Fitting a minibinder to an AraC/XylS-type helix-turn-helix protein

A protein surface that mixes oily and charged side chains poses two problems at once: a partner must cover the nonpolar groups without leaving the charges stranded away from water. The site considered here, on an HTH araC/xylS-type domain-containing protein from Syntrophomonas wolfei, was of this kind, with phenylalanines and leucines lying among arginines, lysines and a glutamate.

The target sequence was: MHILQFICEHNGEVSIANLEIETGFSARHLQRIFRNCVGIGPKLYCRIVRFRRAYKEILVGQDLTAIAHNRGFSDQSYFCREFKELSGFTPSEFRHLFLMSVFFKTSPI

The starting binder, 93 residues long, was: MSALRRILRAVARRFGYSEPFDREAEEAERLIDRIIRSGGDPEPLREFLELLRRLAALVIISNQIYAYSYRRLKAAGLEEVAYALFRAFHEQL

Structure prediction before any mutation:
């Protein structure tokens, strides 16, 4: 429980090494704990938390290059690949869908 | 095997989920087919949205299902239906 809160407080921007330091558990022990208690590994959990933060930033209109930098991606290309793996869309595609959905929101029917 | 069943099995394997989500894939395919056949009827559309909402905690899975539905609806000329689904599903987040 404290481990999950720590990851969320840091927006998923936590390495396995940081988790080892924070908890005193080995990476192997962390893997076992997460699988038994959460159902997925700690690395995937961190990726999902970071994805959710980037997702929210896309929806509020943040610049995609700024999101990649601020969320700790090495470059925009890596951010786009990660986002697509988790969501099925690149950030640009996702932004387009959001804008189109807002455009059609004002239609009376 | 349906295309969505293949997609979700690959996603589940890649990301280490404990199950392949076959039932959810089959339910989604049936609902997408009903939406397309009806040209966007509210009832199958609402049922599909409810499926996505039940899976919302499984972020990767629900997003992959939506992305698949977008591609199917776009190919069927129903992009406006896909936009409505996007709005309804993603506004909860």
């Amino acid at each position: 429980m404290h481990i999950l809160q720590f990851i969320c407080e840091h927006n998923g921007e936590v390495s396995i090494a940081n988790l080892e330091i924070e908890t005193g558990f080995s990476a192997r022990h962390l893997q076992r704990i997460f699988r038994n208690c959460v159902g997925i590994g700690p690395k995937l959990y961190c990726r999902i938390v970071r994805f959710r933060r980037a997702y929210k930033e896309i929806l509020v209109g943040q610049d995609l290059t700024a999101i990649a930098h601020n969320r700790g991606f090495s470059d925009q290309s890596y951010f786009c690949r990660e986002f697509k793996e988790l969501s099925g869309f690149t950030p640009s595609e996702f932004r387009h869908l959001f804008l189109m959905s807002v455009f059609f929101k004002t239609s009376p029917i | 095997m349906s295309a969505l069943r293949r997609i979700l099995r690959a996603v589940a394997r890649r990301f280490g989920y404990s199950e392949p989500f076959d039932r959810e894939a089959e339910e989604a395919e049936r609902l997408i087919d009903r939406i397309i056949r009806s040209g966007g009827d509210p009832e199958p559309l609402r049922e599909f949205l409810e499926l996505l909402r039940r899976l919302a905690a499984l972020v990767i899975i629900s997003n992959q299902i939506y992305a698949y539905s977008y591609r199917r609806l776009k190919a069927a000329g129903l992009e406006e239906v896909a936009y409505a689904l996007f709005r309804a599903f993603h506004e909860q987040l």

Each mutant was made from the running best, initially this starting design, and compared with it. All structures, and all gains, losses and ties, were computational estimates rather than measurements.

The predicted outcome of p.Glu80Phe for engagement of the target was a large loss. Glu80, in binder helix 5, had rested against target Phe104. A second ring might seem a natural partner there, but the mutant had no reliable bound position, so its contacts could not explain the loss.

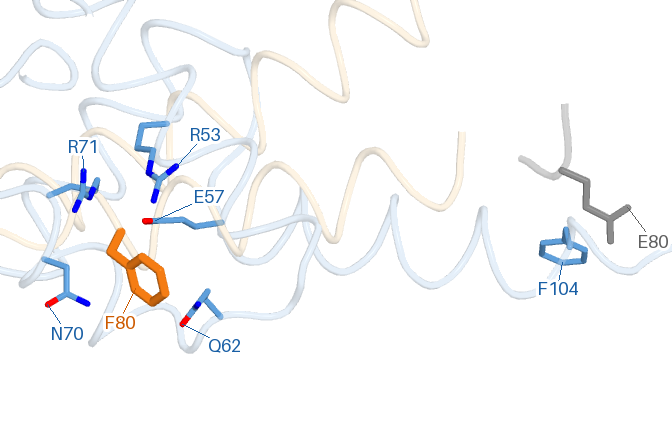
The p.Glu80Phe edit, overlaid on the earlier pose, with the old side chain gray, the new one orange, and target Arg53, Glu57, Gln62, Asn70, Arg71 and Phe104 blue. Throughout, dashed lines are the polar contacts of just the one model drawn; some don't hold up in repeat predictions, and the text doesn't count them.

The mutant combining p.Ala56Ser, p.Tyr70Leu and p.Arg87Ile was predicted to perform far worse than the running best. Binder Ala56 had grazed target Arg52, Tyr70 had covered target Phe89 and Leu97, and Arg87 had met target Lys105 and hydrogen-bonded to the Ser101 backbone. An isoleucine side chain cannot form that bond, but no dependable complex emerged and no single edit could be blamed.

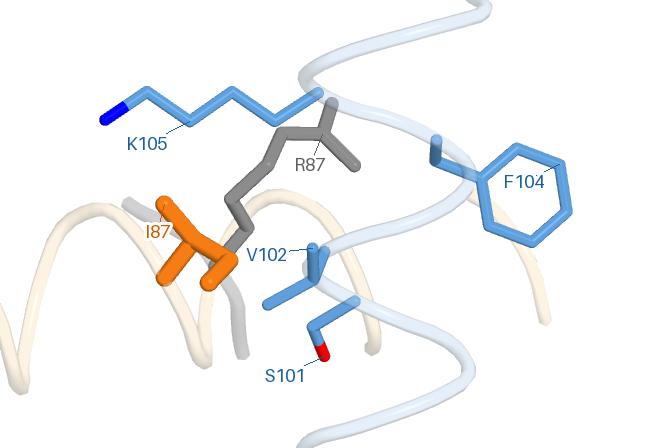
The p.Arg87Ile edit with target Ser101, Val102, Phe104 and Lys105.

Together, p.Arg14Tyr, p.Val59Phe and p.Tyr70Met severely compromised predicted affinity. In helix 1, Tyr14 still touched target Glu85 but could not replace the arginine's salt bridge. In helix 4, Phe59 kept target Ile48 while exchanging Phe51 for Arg52 and Tyr55, and Met70 kept the tyrosine's partners. Either the lost charge pair or the added bulk may have mattered.

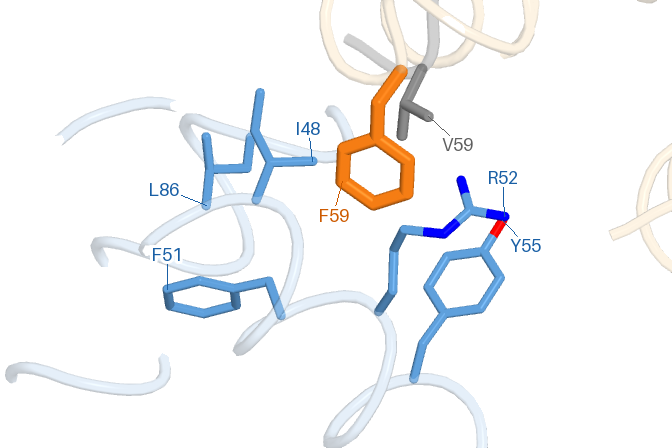
The p.Val59Phe edit with target Ile48, Phe51, Arg52, Tyr55 and Leu86.

Modeling suggested that, upon p.Phe86His, the binder lost much of its affinity. Phe86 of helix 5 had nestled among target Phe94, Leu97, Phe98 and Ser101. The smaller, more polar histidine lost Phe94, as did binder His90, and binder Leu93 left target Tyr55. In this design, the edit apparently loosened the whole end of the helix.

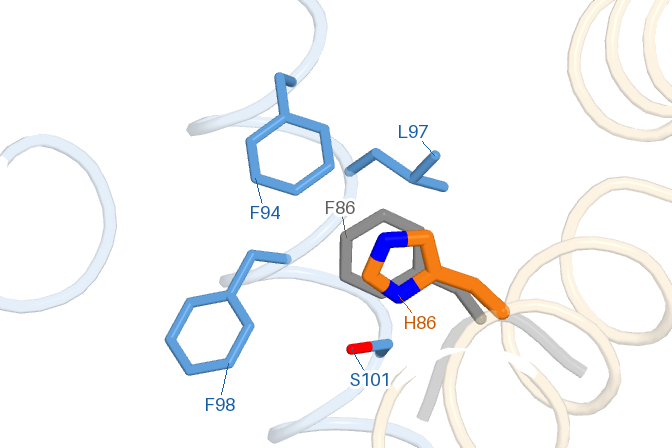
The p.Phe86His edit with target Phe94, Leu97, Phe98 and Ser101.

When p.Glu91Asp was introduced, the modeled complex was about as tight as before. Glu91 of helix 5 had formed a salt bridge with target Lys105, whereas the shorter aspartate made no lasting contact. That bridge probably contributed little, as is common where water competes for charges. The edit was not kept.

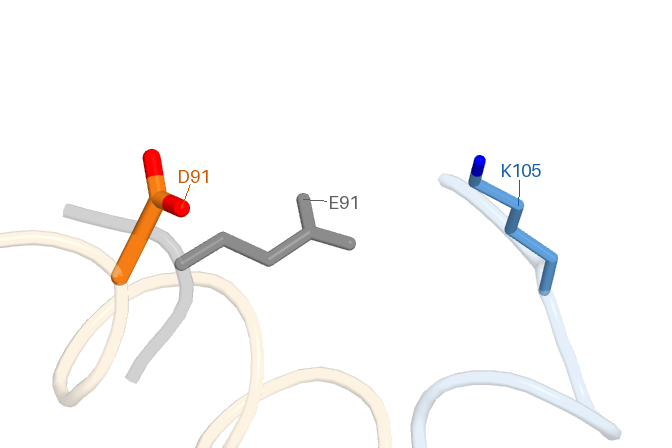
The p.Glu91Asp edit with target Lys105.

With p.Leu93Gln on the binder, predicted affinity increased, and this mutant became the running best. The terminal leucine had lain against target Tyr55, while glutamine only brushed Tyr55 and Arg52. These lighter contacts did not explain the gain, although a polar residue may better suit a chain end near a charge.

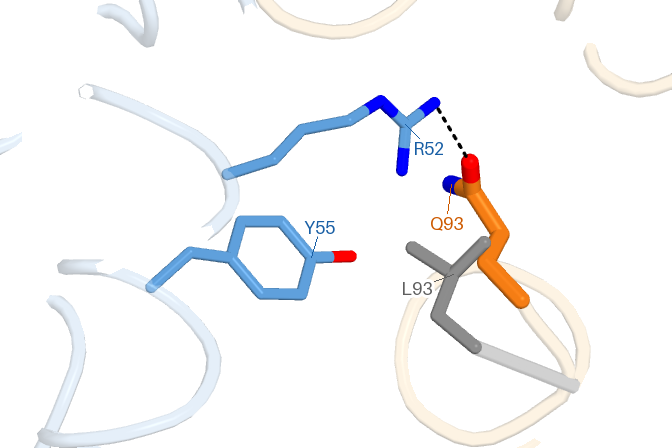
The p.Leu93Gln edit with target Arg52 and Tyr55.

The computed outcome of p.Pro42Trp, p.Tyr66Ile and p.Tyr83Gly was a large loss. Binder Tyr83 had spanned target Leu97, Met100, Ser101 and Phe104, but glycine scarcely reached Ser101. Ile66 gave up target Phe89, which binder Phe86 picked up while losing Ser101, and Trp42 in helix 3 merely grazed target Ile109. Removing two aromatic rings plausibly left nonpolar surface uncovered.

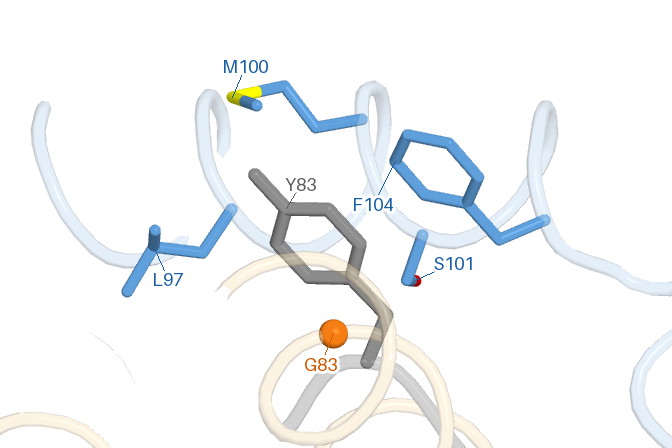
The p.Tyr83Gly edit with target Leu97, Met100, Ser101 and Phe104.

The mutant carrying p.Val59Glu, p.Asn63Arg and p.Gln64His was predicted to perform better than the running best, and all three helix 4 edits were carried forward. Glu59 traded valine's contacts with target Ile48 and Phe51 for a salt bridge to Arg52. The long Arg63 kept target Ser87 and reached Phe51, while His64 preserved a hydrogen bond to the target Glu85 backbone and added Ser87. Pairing a charge while still covering Phe51 may have outweighed a lost hydrogen bond between binder His90 and target Tyr55.

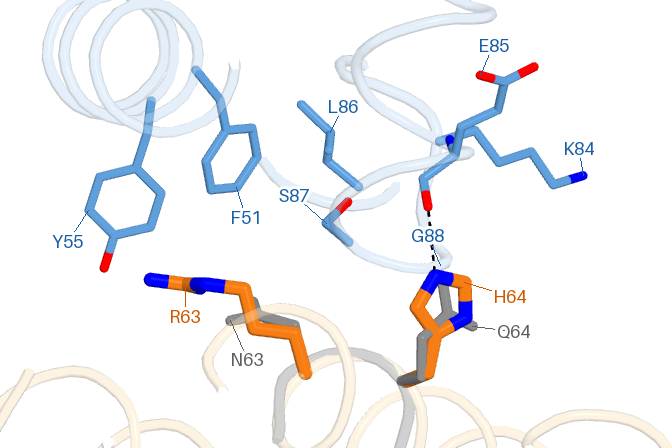
The p.Gln64His and p.Asn63Arg edits with target Phe51, Tyr55 and Lys84 through Gly88.

The combination of p.Gly16Asp, p.Tyr83Lys and p.Phe86Met compromised predicted affinity. Loop residue Asp16 kept its backbone hydrogen bond to target Arg35 and added a salt bridge. However, Lys83 lost target Leu97 and Phe104, binder Glu80 also left Phe104, and Met86 lost target Phe98. Although binder His90 gained Phe98 and a bond to Tyr55, the new contacts apparently could not repay the lost aromatic packing.

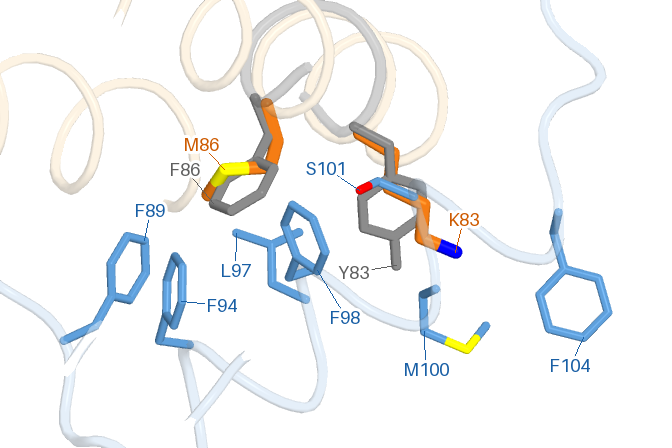
The p.Phe86Met and p.Tyr83Lys edits with target Phe94, Leu97, Phe98, Met100 and Phe104.

Modeling suggested that, upon p.Tyr83Met, p.Phe86Ser and p.Arg87Asp, affinity fell steeply. Met83 retained only target Met100, Ser86 retained only Leu97, and Asp87 lost the hydrogen bond to the target Ser101 backbone. A new salt bridge from binder Arg71 to target Glu93 seemed poor compensation for so much of helix 5's grip.

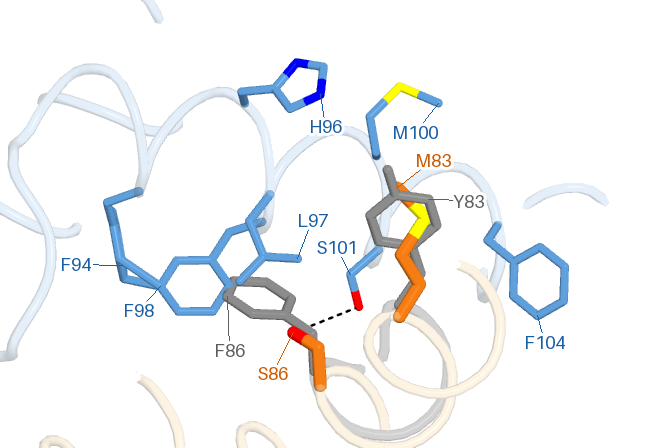
The p.Tyr83Met and p.Phe86Ser edits with target Phe94, Leu97, Phe98, Met100, Ser101 and Phe104.

When p.Glu59Trp, p.Ile60Val and p.Arg63Asn were introduced, the modeled complex was far weaker. Trp59 spread across target Ile48, Arg52, Tyr55, Leu86 and Ser87 but could form no salt bridge. Val60 lost target Leu44, and Asn63 lost target Phe51. Here a broad ring appeared to be no substitute for the charge pair and packing given up.

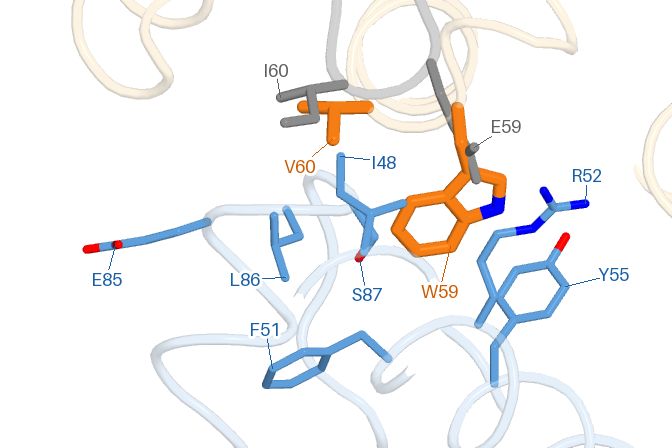
The p.Glu59Trp and p.Ile60Val edits with target Ile48, Phe51, Arg52, Tyr55 and Leu86.

With p.His64Asn, p.Ala67Met and p.Phe86Gly on the binder, predicted affinity decreased sharply, and no trustworthy bound arrangement was found. Binder His64 had bonded to the target Glu85 backbone, and little Ala67 had sat against target Gly88 and Phe89. Methionine may have crowded that close approach while glycine removed the Phe86 ring, but the effects could not be separated.

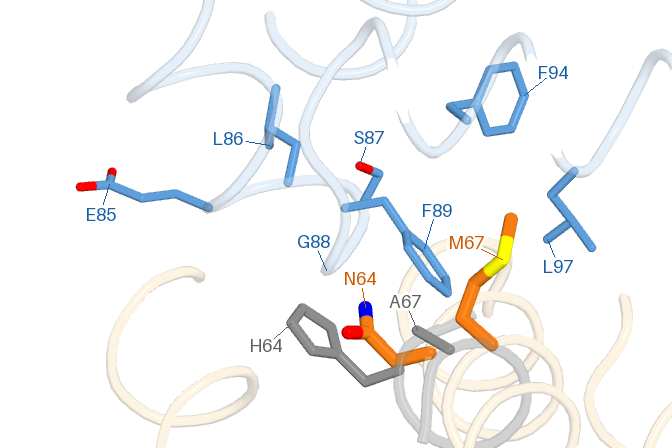
The p.Ala67Met and p.His64Asn edits with target Glu85 through Phe89, Phe94 and Leu97.

The predicted outcome of p.Ile60Val alone was essentially no change, and isoleucine was kept. Valine, one carbon smaller, held target Ile48 and Leu86 but released Leu44, while binder Phe15 gained target Arg47. This tolerance suggested that the earlier triple mutant containing Val60 had suffered mainly from its edits at 59 and 63.

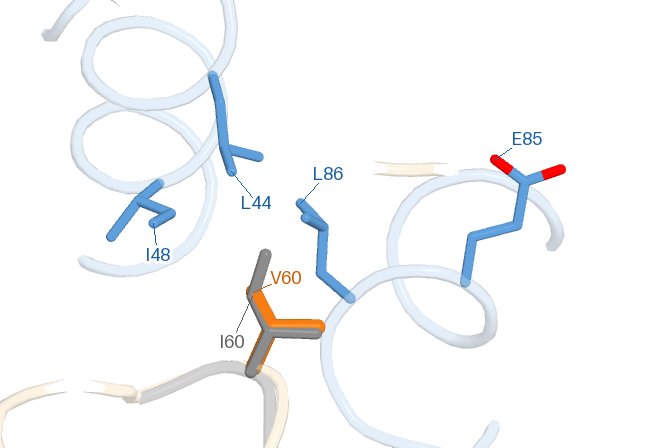
The p.Ile60Val edit with target Leu44, Ile48, Glu85 and Leu86.

The p.Glu59Ala mutant was predicted to perform worse than the running best. Alanine hardly reached target Arg52, against which glutamate had both packed and paired its charge. This single edit gave direct support for a contribution from the binder's Glu59 side chain.

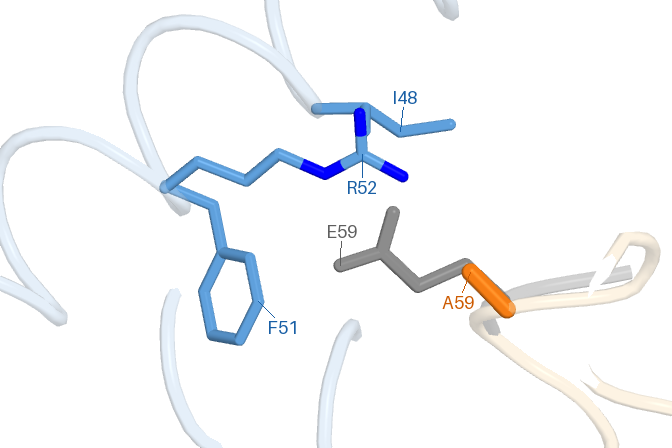
The p.Glu59Ala edit with target Ile48, Phe51 and Arg52.

Together, p.Glu59Ser, p.Arg63Asn and p.His64Arg greatly compromised predicted affinity. Asn63 and Arg64 kept their predecessors' target partners, and binder Phe15 and Tyr17 gained target Arg47 and Leu44, respectively. Ser59, however, only skimmed target Ile48, Phe51 and Arg52. The missing salt bridge was a likely contributor, though the contacts did not explain why the loss exceeded that with alanine.

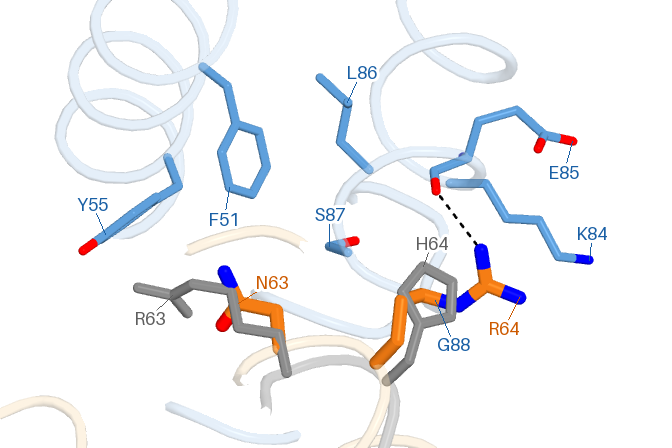
The p.His64Arg and p.Arg63Asn edits with target Phe51, Tyr55 and Lys84 through Gly88.

Modeling suggested that, upon p.Ile60Met, the binder lost affinity. Methionine kept target Ile48 and Leu86 and released Leu44, just as the tolerated valine had, so these contacts could not account for the difference. The position may prefer a compact, beta-branched side chain to a long, flexible one.

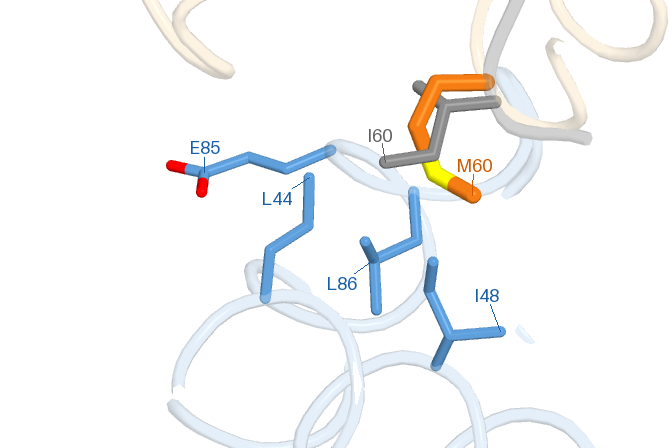
The p.Ile60Met edit with target Leu44, Ile48, Glu85 and Leu86.

When p.Phe86His was introduced again, now in the running best, the modeled complex was about equally tight, and phenylalanine was kept. Binder His86 and His90 again lost target Phe94, but this time they hydrogen-bonded to target Ser101 and Tyr55, respectively. Binder Arg71 also paired with target Glu93, while approaching the like charge of target Lys84. The new bonds may have offset an edit that had been very costly in the starting design.

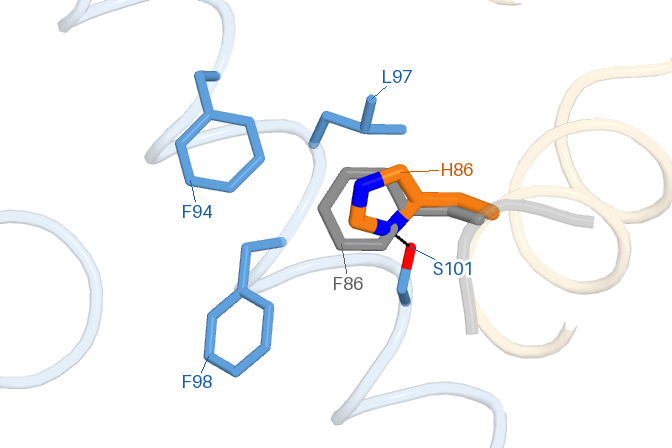
The p.Phe86His edit with target Phe94, Leu97, Phe98 and Ser101.

With p.Phe15Lys, p.Glu59Phe and p.Phe86Ser on the binder, predicted affinity fell far below the running best, and the mutant could not be placed with confidence. Phe15 of helix 1 had lain against target Leu44, Glu85 and Leu86, a largely nonpolar spot that lysine probably suited poorly. The other edits removed the charge partner of target Arg52 and the ring facing target Phe94 and Phe98, so any of the three could have contributed.

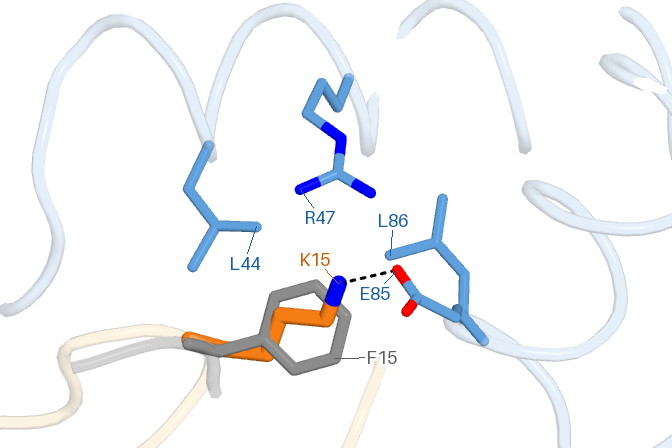
The p.Phe15Lys edit with target Leu44, Arg47, Glu85 and Leu86.

The best design overall carried p.Val59Glu, p.Asn63Arg, p.Gln64His and p.Leu93Gln. It was predicted to be far better than the start, with a confidently modeled interface.

Its sequence was: MSALRRILRAVARRFGYSEPFDREAEEAERLIDRIIRSGGDPEPLREFLELLRRLAALEIISRHIYAYSYRRLKAAGLEEVAYALFRAFHEQQ

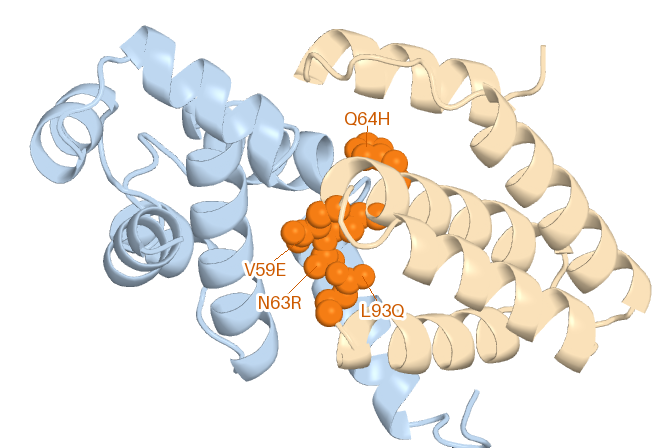
The final complex, with the target pale blue, the binder pale orange, and side chains that differ from the start as orange spheres.

For this target, the predictions favored aromatic cover of the nonpolar surface. Binder Tyr83 and Phe86 lay over the target stretch from Phe94 to Phe104, Tyr66 and Tyr70 over target Phe89, and Phe15 over target Leu44 and Leu86. Histidine could serve at 86 in only one of two backgrounds. Along helix 4, the favored design had glutamate at 59 to pair with target Arg52, isoleucine at 60 (valine was tolerated), and a small residue at 67. Arg63 and His64 accompanied Glu59, though their separate worth was never isolated, and His64 and Arg87 supplied hydrogen bonds to the target backbone.

At the binder's end, the predictions preferred glutamine to leucine at 93 and did not require a salt bridge from 91. They disfavored phenylalanine at 80, methionine at 60, removal of the acid at 59, and combinations that stripped aromatic rings from the interface, even when a new salt bridge formed elsewhere.